The target was a bacterial NIF system FeS cluster assembly NifU N-terminal domain-containing protein.

Target sequence: MDRQEAIEFLLDHYENPRNYGPLEEADVSLKGGNPGCADVITMYGRFDEQGRLAQVQWEGEGCTISRAAASYVTELTRGMTAEEIENLSFEDLIEDLGREVVMTRPTCATLALGTLKRGVHEYRMRKLSQQDDAPKQAHEQPQPPQSPQPGSAQ

Starting minibinder sequence: QARRELYELRTYYVIFRHFERQIARLNRRGGSRSARRSLRRRFRSFQRRFYSLYRRLYYAGRDRGGELGRLFRRYDRAVRQIRRLLDQ

This is the structural model for those sequences.
Amino acid sequence: MDRQEAIEFLLDHYENPRNYGPLEEADVSLKGGNPGCADVITMYGRFDEQGRLAQVQWEGEGCTISRAAASYVTELTRGMTAEEIENLSFEDLIEDLGREVVMTRPTCATLALGTLKRGVHEYRMRKLSQQDDAPKQAHEQPQPPQSPQPGSAQ
Amino acid sequence: QARRELYELRTYYVIFRHFERQIARLNRRGGSRSARRSLRRRFRSFQRRFYSLYRRLYYAGRDRGGELGRLFRRYDRAVRQIRRLLDQ
Repeated sequence: MDRQEAIEFLLDHYENPRNYGPLEEADVSLKGGNPGCADVITMYGRFDEQGRLAQVQWEGEGCTISRAAASYVTELTRGMTAEEIENLSFEDLIEDLGREVVMTRPTCATLALGTLKRGVHEYRMRKLSQQDDAPKQAHEQPQPPQSPQPGSAQ
Repeated sequence: QARRELYELRTYYVIFRHFERQIARLNRRGGSRSARRSLRRRFRSFQRRFYSLYRRLYYAGRDRGGELGRLFRRYDRAVRQIRRLLDQ
């Protein structure tokens, strides 16, 4: 996307948010925010029987970029497993949203995904502690909690 | 309303390019059959939604001046590229 297309994409998701609103009986429900600003985004998720994110929603307040990113993230992550969401790159998200436009506010751009990653990680840990066979799969390492930070952590 | 639906094509285009990067990365690293199968399944879900939207717009007469057809061909080329990468 060129710069103008990225602006139009962000404005569309800001003005027409996808999957907006709370989700009752969610497996994931986590509020995230950025220190020093008013951005507050809550991410909701519910997994199906195959362990895929069947429903994902959000609500909150924030700048154009943080709200557009939340809207887009719900469309991107639907159908992913918990592991796939945890491994989703912040760098790839920035590329999707339009690096030239969002690089001025990277903490806004990554807030929703960072919040969802943390919520999904906590859900995954709960599921593992509830399964007697979880230690037998110890070769799979838990994903570290992801805080919203500019750029790639890896 | 109809303008909003044309904007939705752009969201699918952004997602298709995201899949293209993911699949290319997986191919370079030699990713698992399970990871590839999951990507293929998710891609098919987005593909179905994209073609469903195109059909709705087409039958609603939204192809004035051929703009819908041009957008569809642009995005369908991305879909075909993703299929090719998935078959590696």

All structures and outcomes reported here were predicted by computation, and none was measured.

The first mutant changed binder arginine 25 to tyrosine in helix 1, where the arginine formed a salt bridge with target Asp92. Predicted affinity was maintained relative to the starting design, which remained the baseline. Tyr25 made no lasting contact with the target, suggesting that this salt bridge was dispensable.

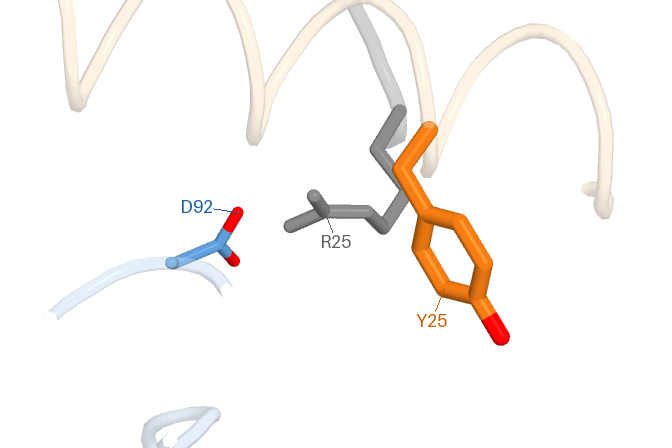
Arginine 25 to tyrosine near target Asp92, with the old side chain in gray, the new one in orange and the target in blue. Dashes in these pictures mark polar contacts in a single prediction; the text counts only contacts that most of the models share.

Valine 14 to leucine altered a helix 1 residue that rested against target Met1, Phe9, Tyr72 and Asp96. The replacement sharply reduced predicted affinity and was discarded. Leu14 still touched Met1 and Phe9 but not Tyr72 or Asp96, and binder Arg10 lost its contact with Phe9. The longer side chain probably fitted poorly in a space suited to valine.

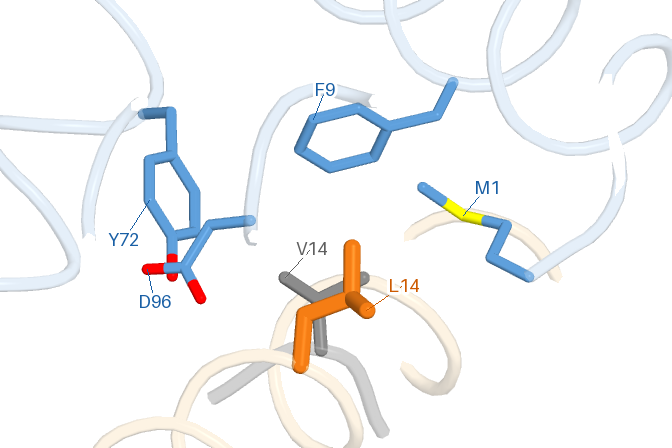
Valine 14 to leucine among target Met1, Phe9, Tyr72 and Asp96.

A double mutant in helix 1 combined arginine 10 to glutamine with arginine 21 to tyrosine. Arg10 had paired with target Glu8 and touched Phe9, while Arg21 had formed salt bridges with target Asp92 and Asp96 and lain against Glu95. The modelled interaction was strongly disfavoured, and the baseline stood. No reliable binding arrangement emerged. Lost charge pairing may have contributed, but the effects of the two replacements could not be separated.

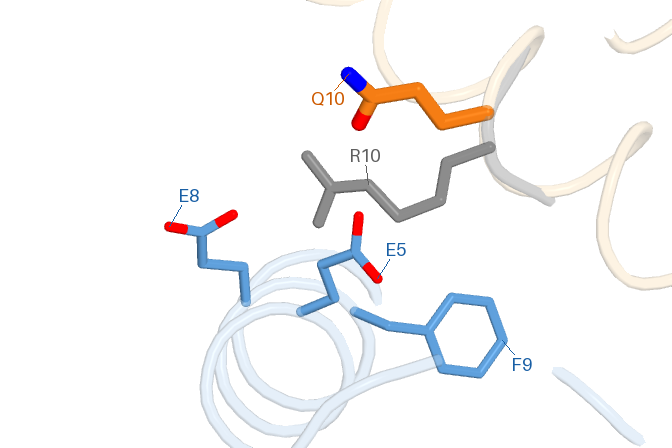
Arginine 10 to glutamine, overlaid on the baseline pose, with target Glu5, Glu8 and Phe9.

Arginine 10 to phenylalanine was tested alone, again replacing the partner of target Glu8 and Phe9. Computed affinity increased, and this mutant became the baseline. Phe10 lay against target Met1, Glu5 and Phe9. Binder Thr11 also gained packing with target Phe9 and His13, and binder Ile15 with target Leu76. Covering the nonpolar Met1 and Phe9 with an aromatic ring was apparently worth more than the salt bridge.

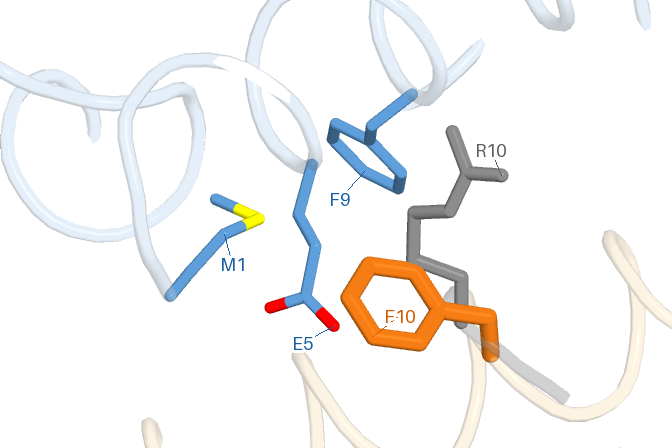
Arginine 10 to phenylalanine with target Met1, Glu5 and Phe9, the earlier binder overlaid on the new pose.

Glutamine 47 to isoleucine changed a helix 2 residue with no persistent target contact. The replacement lowered predicted affinity and was dropped. Ile47 did not engage the target either, although binder Thr11 lost its packing against target Phe9 and His13. Any effect was presumably indirect, and the contacts did not show how it arose.

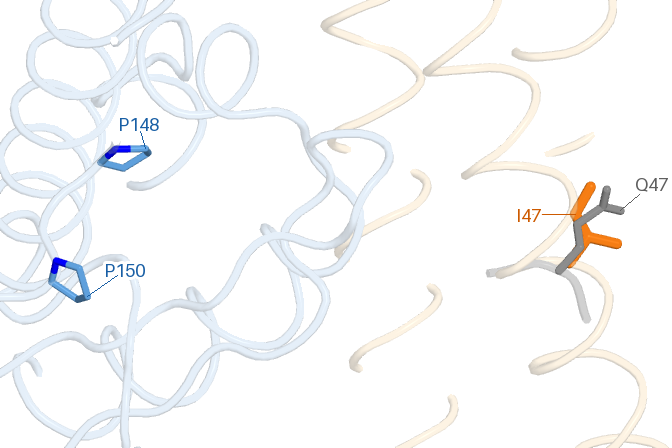
Glutamine 47 to isoleucine, with target Pro148 and Pro150.

Arginine 44 to phenylalanine involved another helix 2 position without a regular partner on the target. The modelled interaction was essentially unaffected, and the baseline was kept. The ring formed no stable contact, which probably explained its lack of benefit.

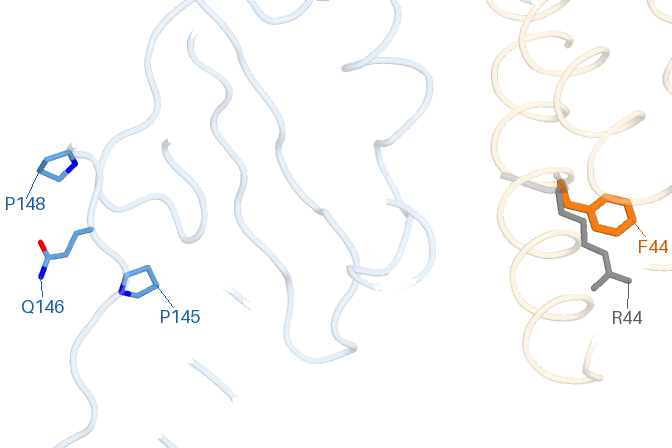
Arginine 44 to phenylalanine, with target Pro145, Gln146 and Pro148.

Alanine 2 to leucine enlarged a residue at the start of helix 1, away from the target. Predicted affinity stayed level with the baseline, and the replacement was not adopted. Leu2 likewise remained out of reach.

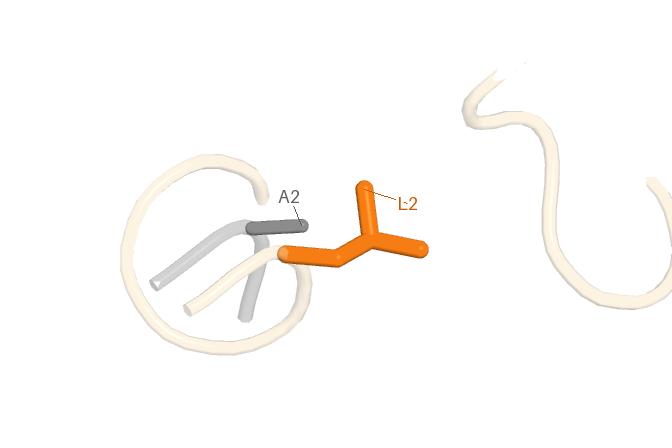
Alanine 2 to leucine, with no target residue near enough to show.

Threonine 11 to phenylalanine in helix 1 was paired with arginine 37 to leucine in helix 2. Thr11 had hydrogen-bonded to target His13 and sat among Phe9, His13, Tyr72 and Glu75, whereas Arg37 had no consistent contact. The pair greatly reduced computed affinity and was rejected. The binder could not be placed with confidence. Crowding and a lost hydrogen bond at position 11 seemed the likelier cause, though neither replacement was tested alone.

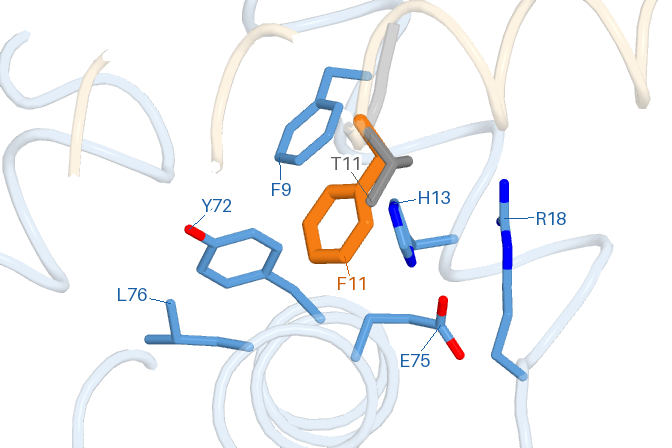
Threonine 11 to phenylalanine, overlaid on the baseline pose, with target Phe9, His13, Arg18, Tyr72, Glu75 and Leu76.

Arginine 74 to lysine altered the helix 3 residue that formed a salt bridge with target Glu5. The interaction was predicted to be unaffected, so the baseline was unchanged. Lys74 preserved the bridge, suggesting that either positive side chain could serve.

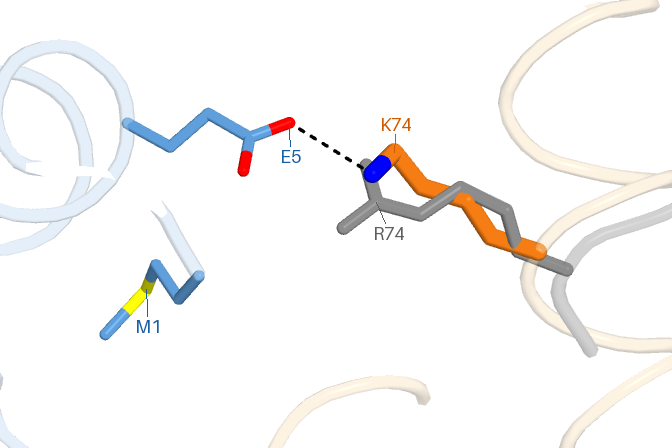
Arginine 74 to lysine beside target Met1 and Glu5.

Isoleucine 15 to tyrosine changed a helix 1 residue nestled against target Tyr72, Glu75 and Leu76. Predicted affinity fell far below the baseline, and isoleucine was retained. Tyr15 touched Tyr72 and Glu75 but not Leu76, and binder Glu8 lost its salt bridge with target Arg18. The ring may have been too bulky for this site.

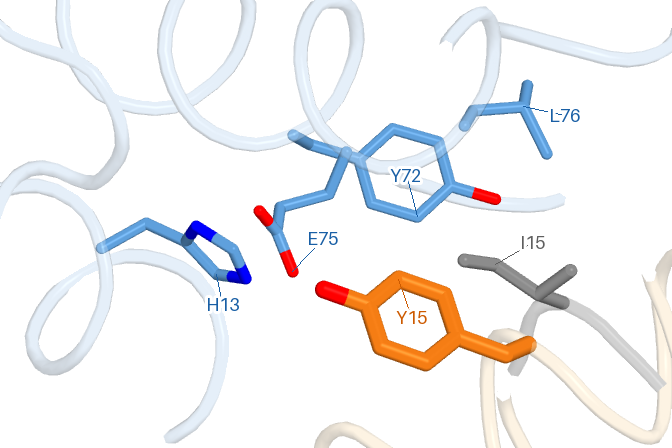
Isoleucine 15 to tyrosine among target His13, Tyr72, Glu75 and Leu76.

The next mutant combined tyrosine 7 to glycine with glutamate 8 to glutamine in helix 1. Binder Tyr7 had hydrogen-bonded to target Glu8 and touched both it and Asp12. The binder's own Glu8 had paired with target Arg18 but lain close to the similarly negative Glu75. Together the replacements enhanced predicted affinity, and both joined Phe10 in the baseline. Gln8 hydrogen-bonded to target Arg18 and Glu75, Gly7 only grazed target Asp12 and Arg18, and binder Thr11 gained a hydrogen bond to Arg18. The neutral amide plausibly relieved repulsion while satisfying both charged neighbours, but removing the tyrosine could also have helped.

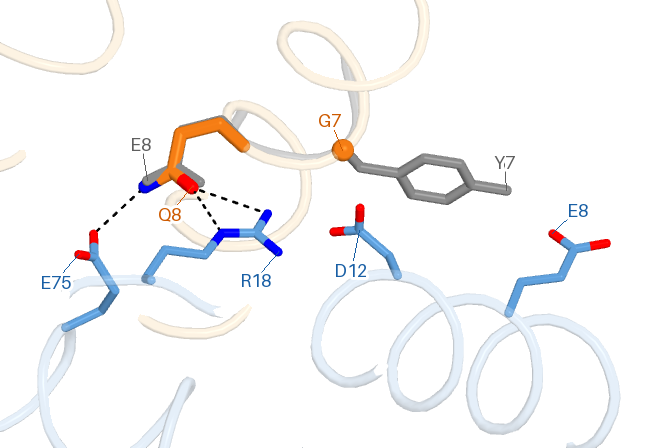
Tyrosine 7 to glycine and glutamate 8 to glutamine, with target Glu8, Asp12, Arg18 and Glu75.

Arginine 41 to glutamine removed a positive charge in helix 2 that lay against target Arg52. The modelled interaction was little affected, and the mutant was not carried forward. Gln41 scarcely reached Arg52, so any relief of repulsion may have been offset by lost packing.

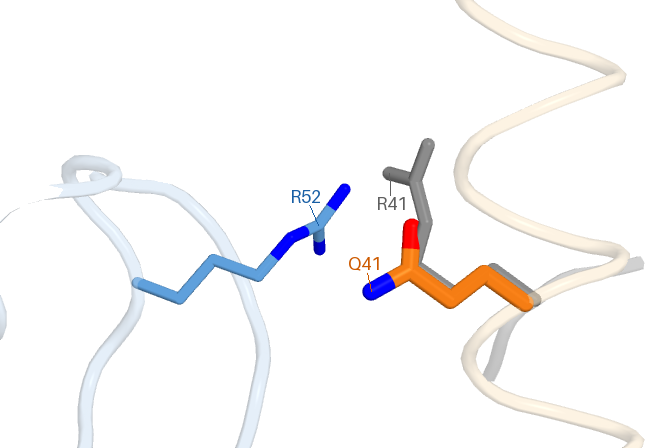
Arginine 41 to glutamine beside target Arg52.

Glycine 7 to tyrosine was then combined with histidine 18 to asparagine, both in helix 1. Gly7 had brushed target Asp12 and Arg18, while His18 had rested on target Leu76 and Asp96 and hydrogen-bonded to the latter. Computed affinity dropped steeply from the baseline, which was retained. No dependable pose was obtained. The shorter asparagine may have failed to span Leu76 and Asp96. Since earlier designs had accommodated Tyr7, position 18 was the stronger suspect, although it was not changed in isolation.

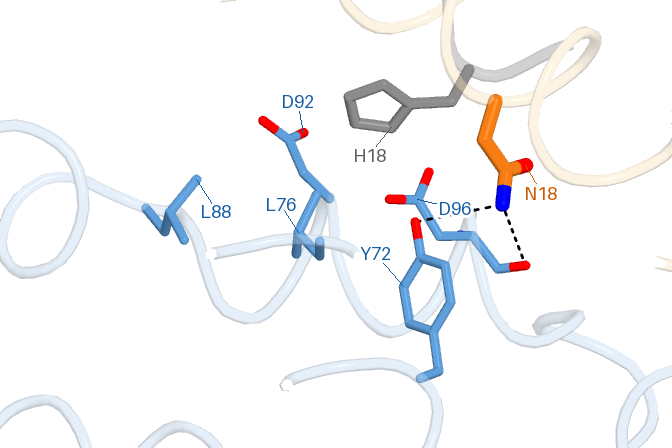
Histidine 18 to asparagine, with target Tyr72, Leu76, Leu88, Asp92 and Asp96.

Arginine 29 to serine shortened a helix 1 residue lying clear of the target. The replacement was neutral for predicted affinity and was not kept. Ser29 also found no partner, consistent with a position outside the interface.

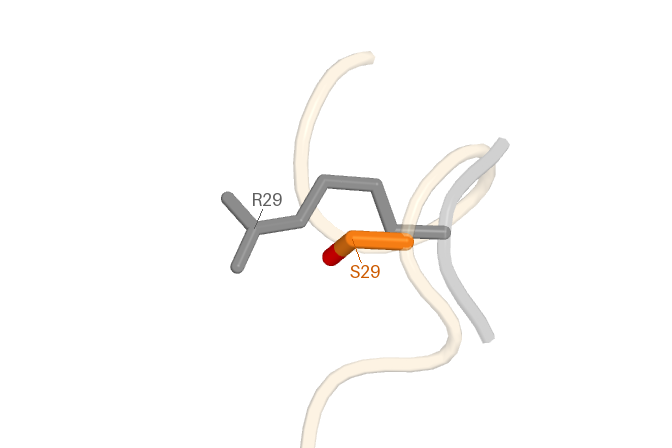
Arginine 29 to serine, with no target residue close enough to appear.

Arginine 42 to asparagine altered a helix 2 residue lying against target loop residues Gly79 and Met80. The computed interaction was about as favourable as before, and the baseline stood. Asn42 hydrogen-bonded to target Arg52 and Glu84, and new packing appeared elsewhere, including binder Phe19 on target Met80. However, binder Thr11 and Gln22 lost hydrogen bonds to target Arg18 and Asp92, respectively, so gains and losses may have cancelled.

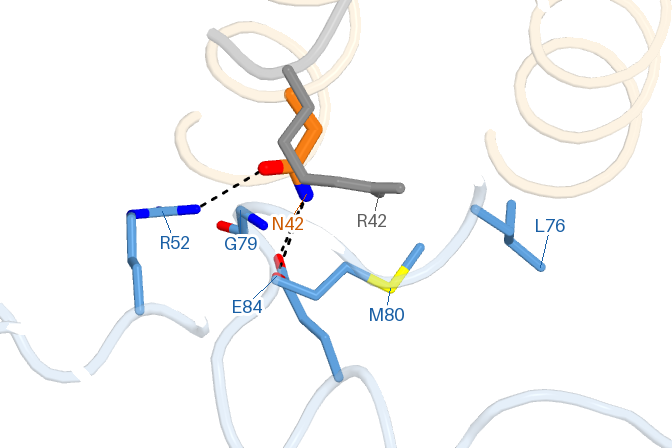
Arginine 42 to asparagine, with target Arg52, Leu76, Gly79, Met80 and Glu84.

Isoleucine 15 to tyrosine was retested on the baseline carrying Gly7 and Gln8, where Ile15 still touched target Tyr72, Glu75 and Leu76. Predicted affinity decreased, and isoleucine was again kept. This time Tyr15 contacted only Leu76. In neither background did tyrosine reproduce the packing of isoleucine, which pointed to a mismatch in shape.

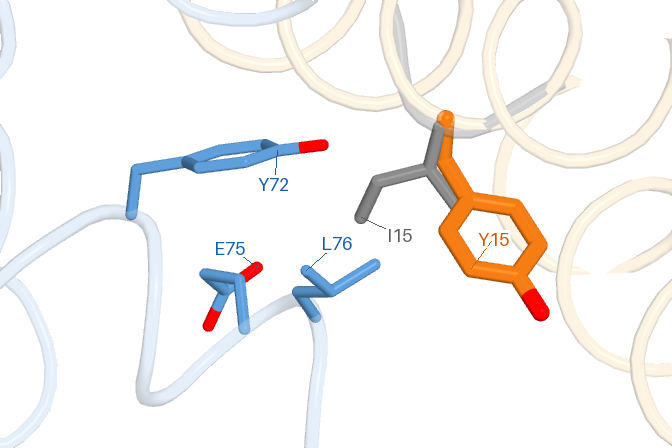
Isoleucine 15 to tyrosine beside target Tyr72, Glu75 and Leu76.

The best design carried tyrosine 7 to glycine, glutamate 8 to glutamine and arginine 10 to phenylalanine. It was predicted to bind far better than the starting design, and its interface was modelled with confidence.

Final sequence: QARRELGQLFTYYVIFRHFERQIARLNRRGGSRSARRSLRRRFRSFQRRFYSLYRRLYYAGRDRGGELGRLFRRYDRAVRQIRRLLDQ

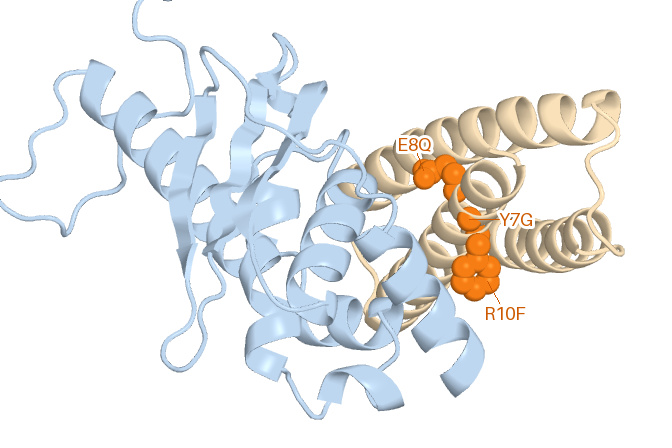
The final complex, with the target in pale blue, the binder in pale orange and the side chains that differ from the start as orange spheres.

Overall, the predictions favoured an interface carried by binder helix 1. They preferred an aromatic ring at position 10 against target Met1 and Phe9, followed by the compact, branched Thr11, Val14 and Ile15 against the surface formed by target Phe9, His13, Tyr72, Glu75 and Leu76. A neutral amide at position 8, between target Arg18 and Glu75, was favoured together with glycine at position 7. Double mutants suggested, less directly, keeping binder His18 and Arg21 facing target Asp96.

The replacements to avoid were larger side chains at binder positions 14 and 15, and probably 11, as well as isoleucine at 47. Arginine and lysine served about equally at position 74, and the replacements tried at positions 2, 25, 29, 41, 42 and 44 brought no predicted gain.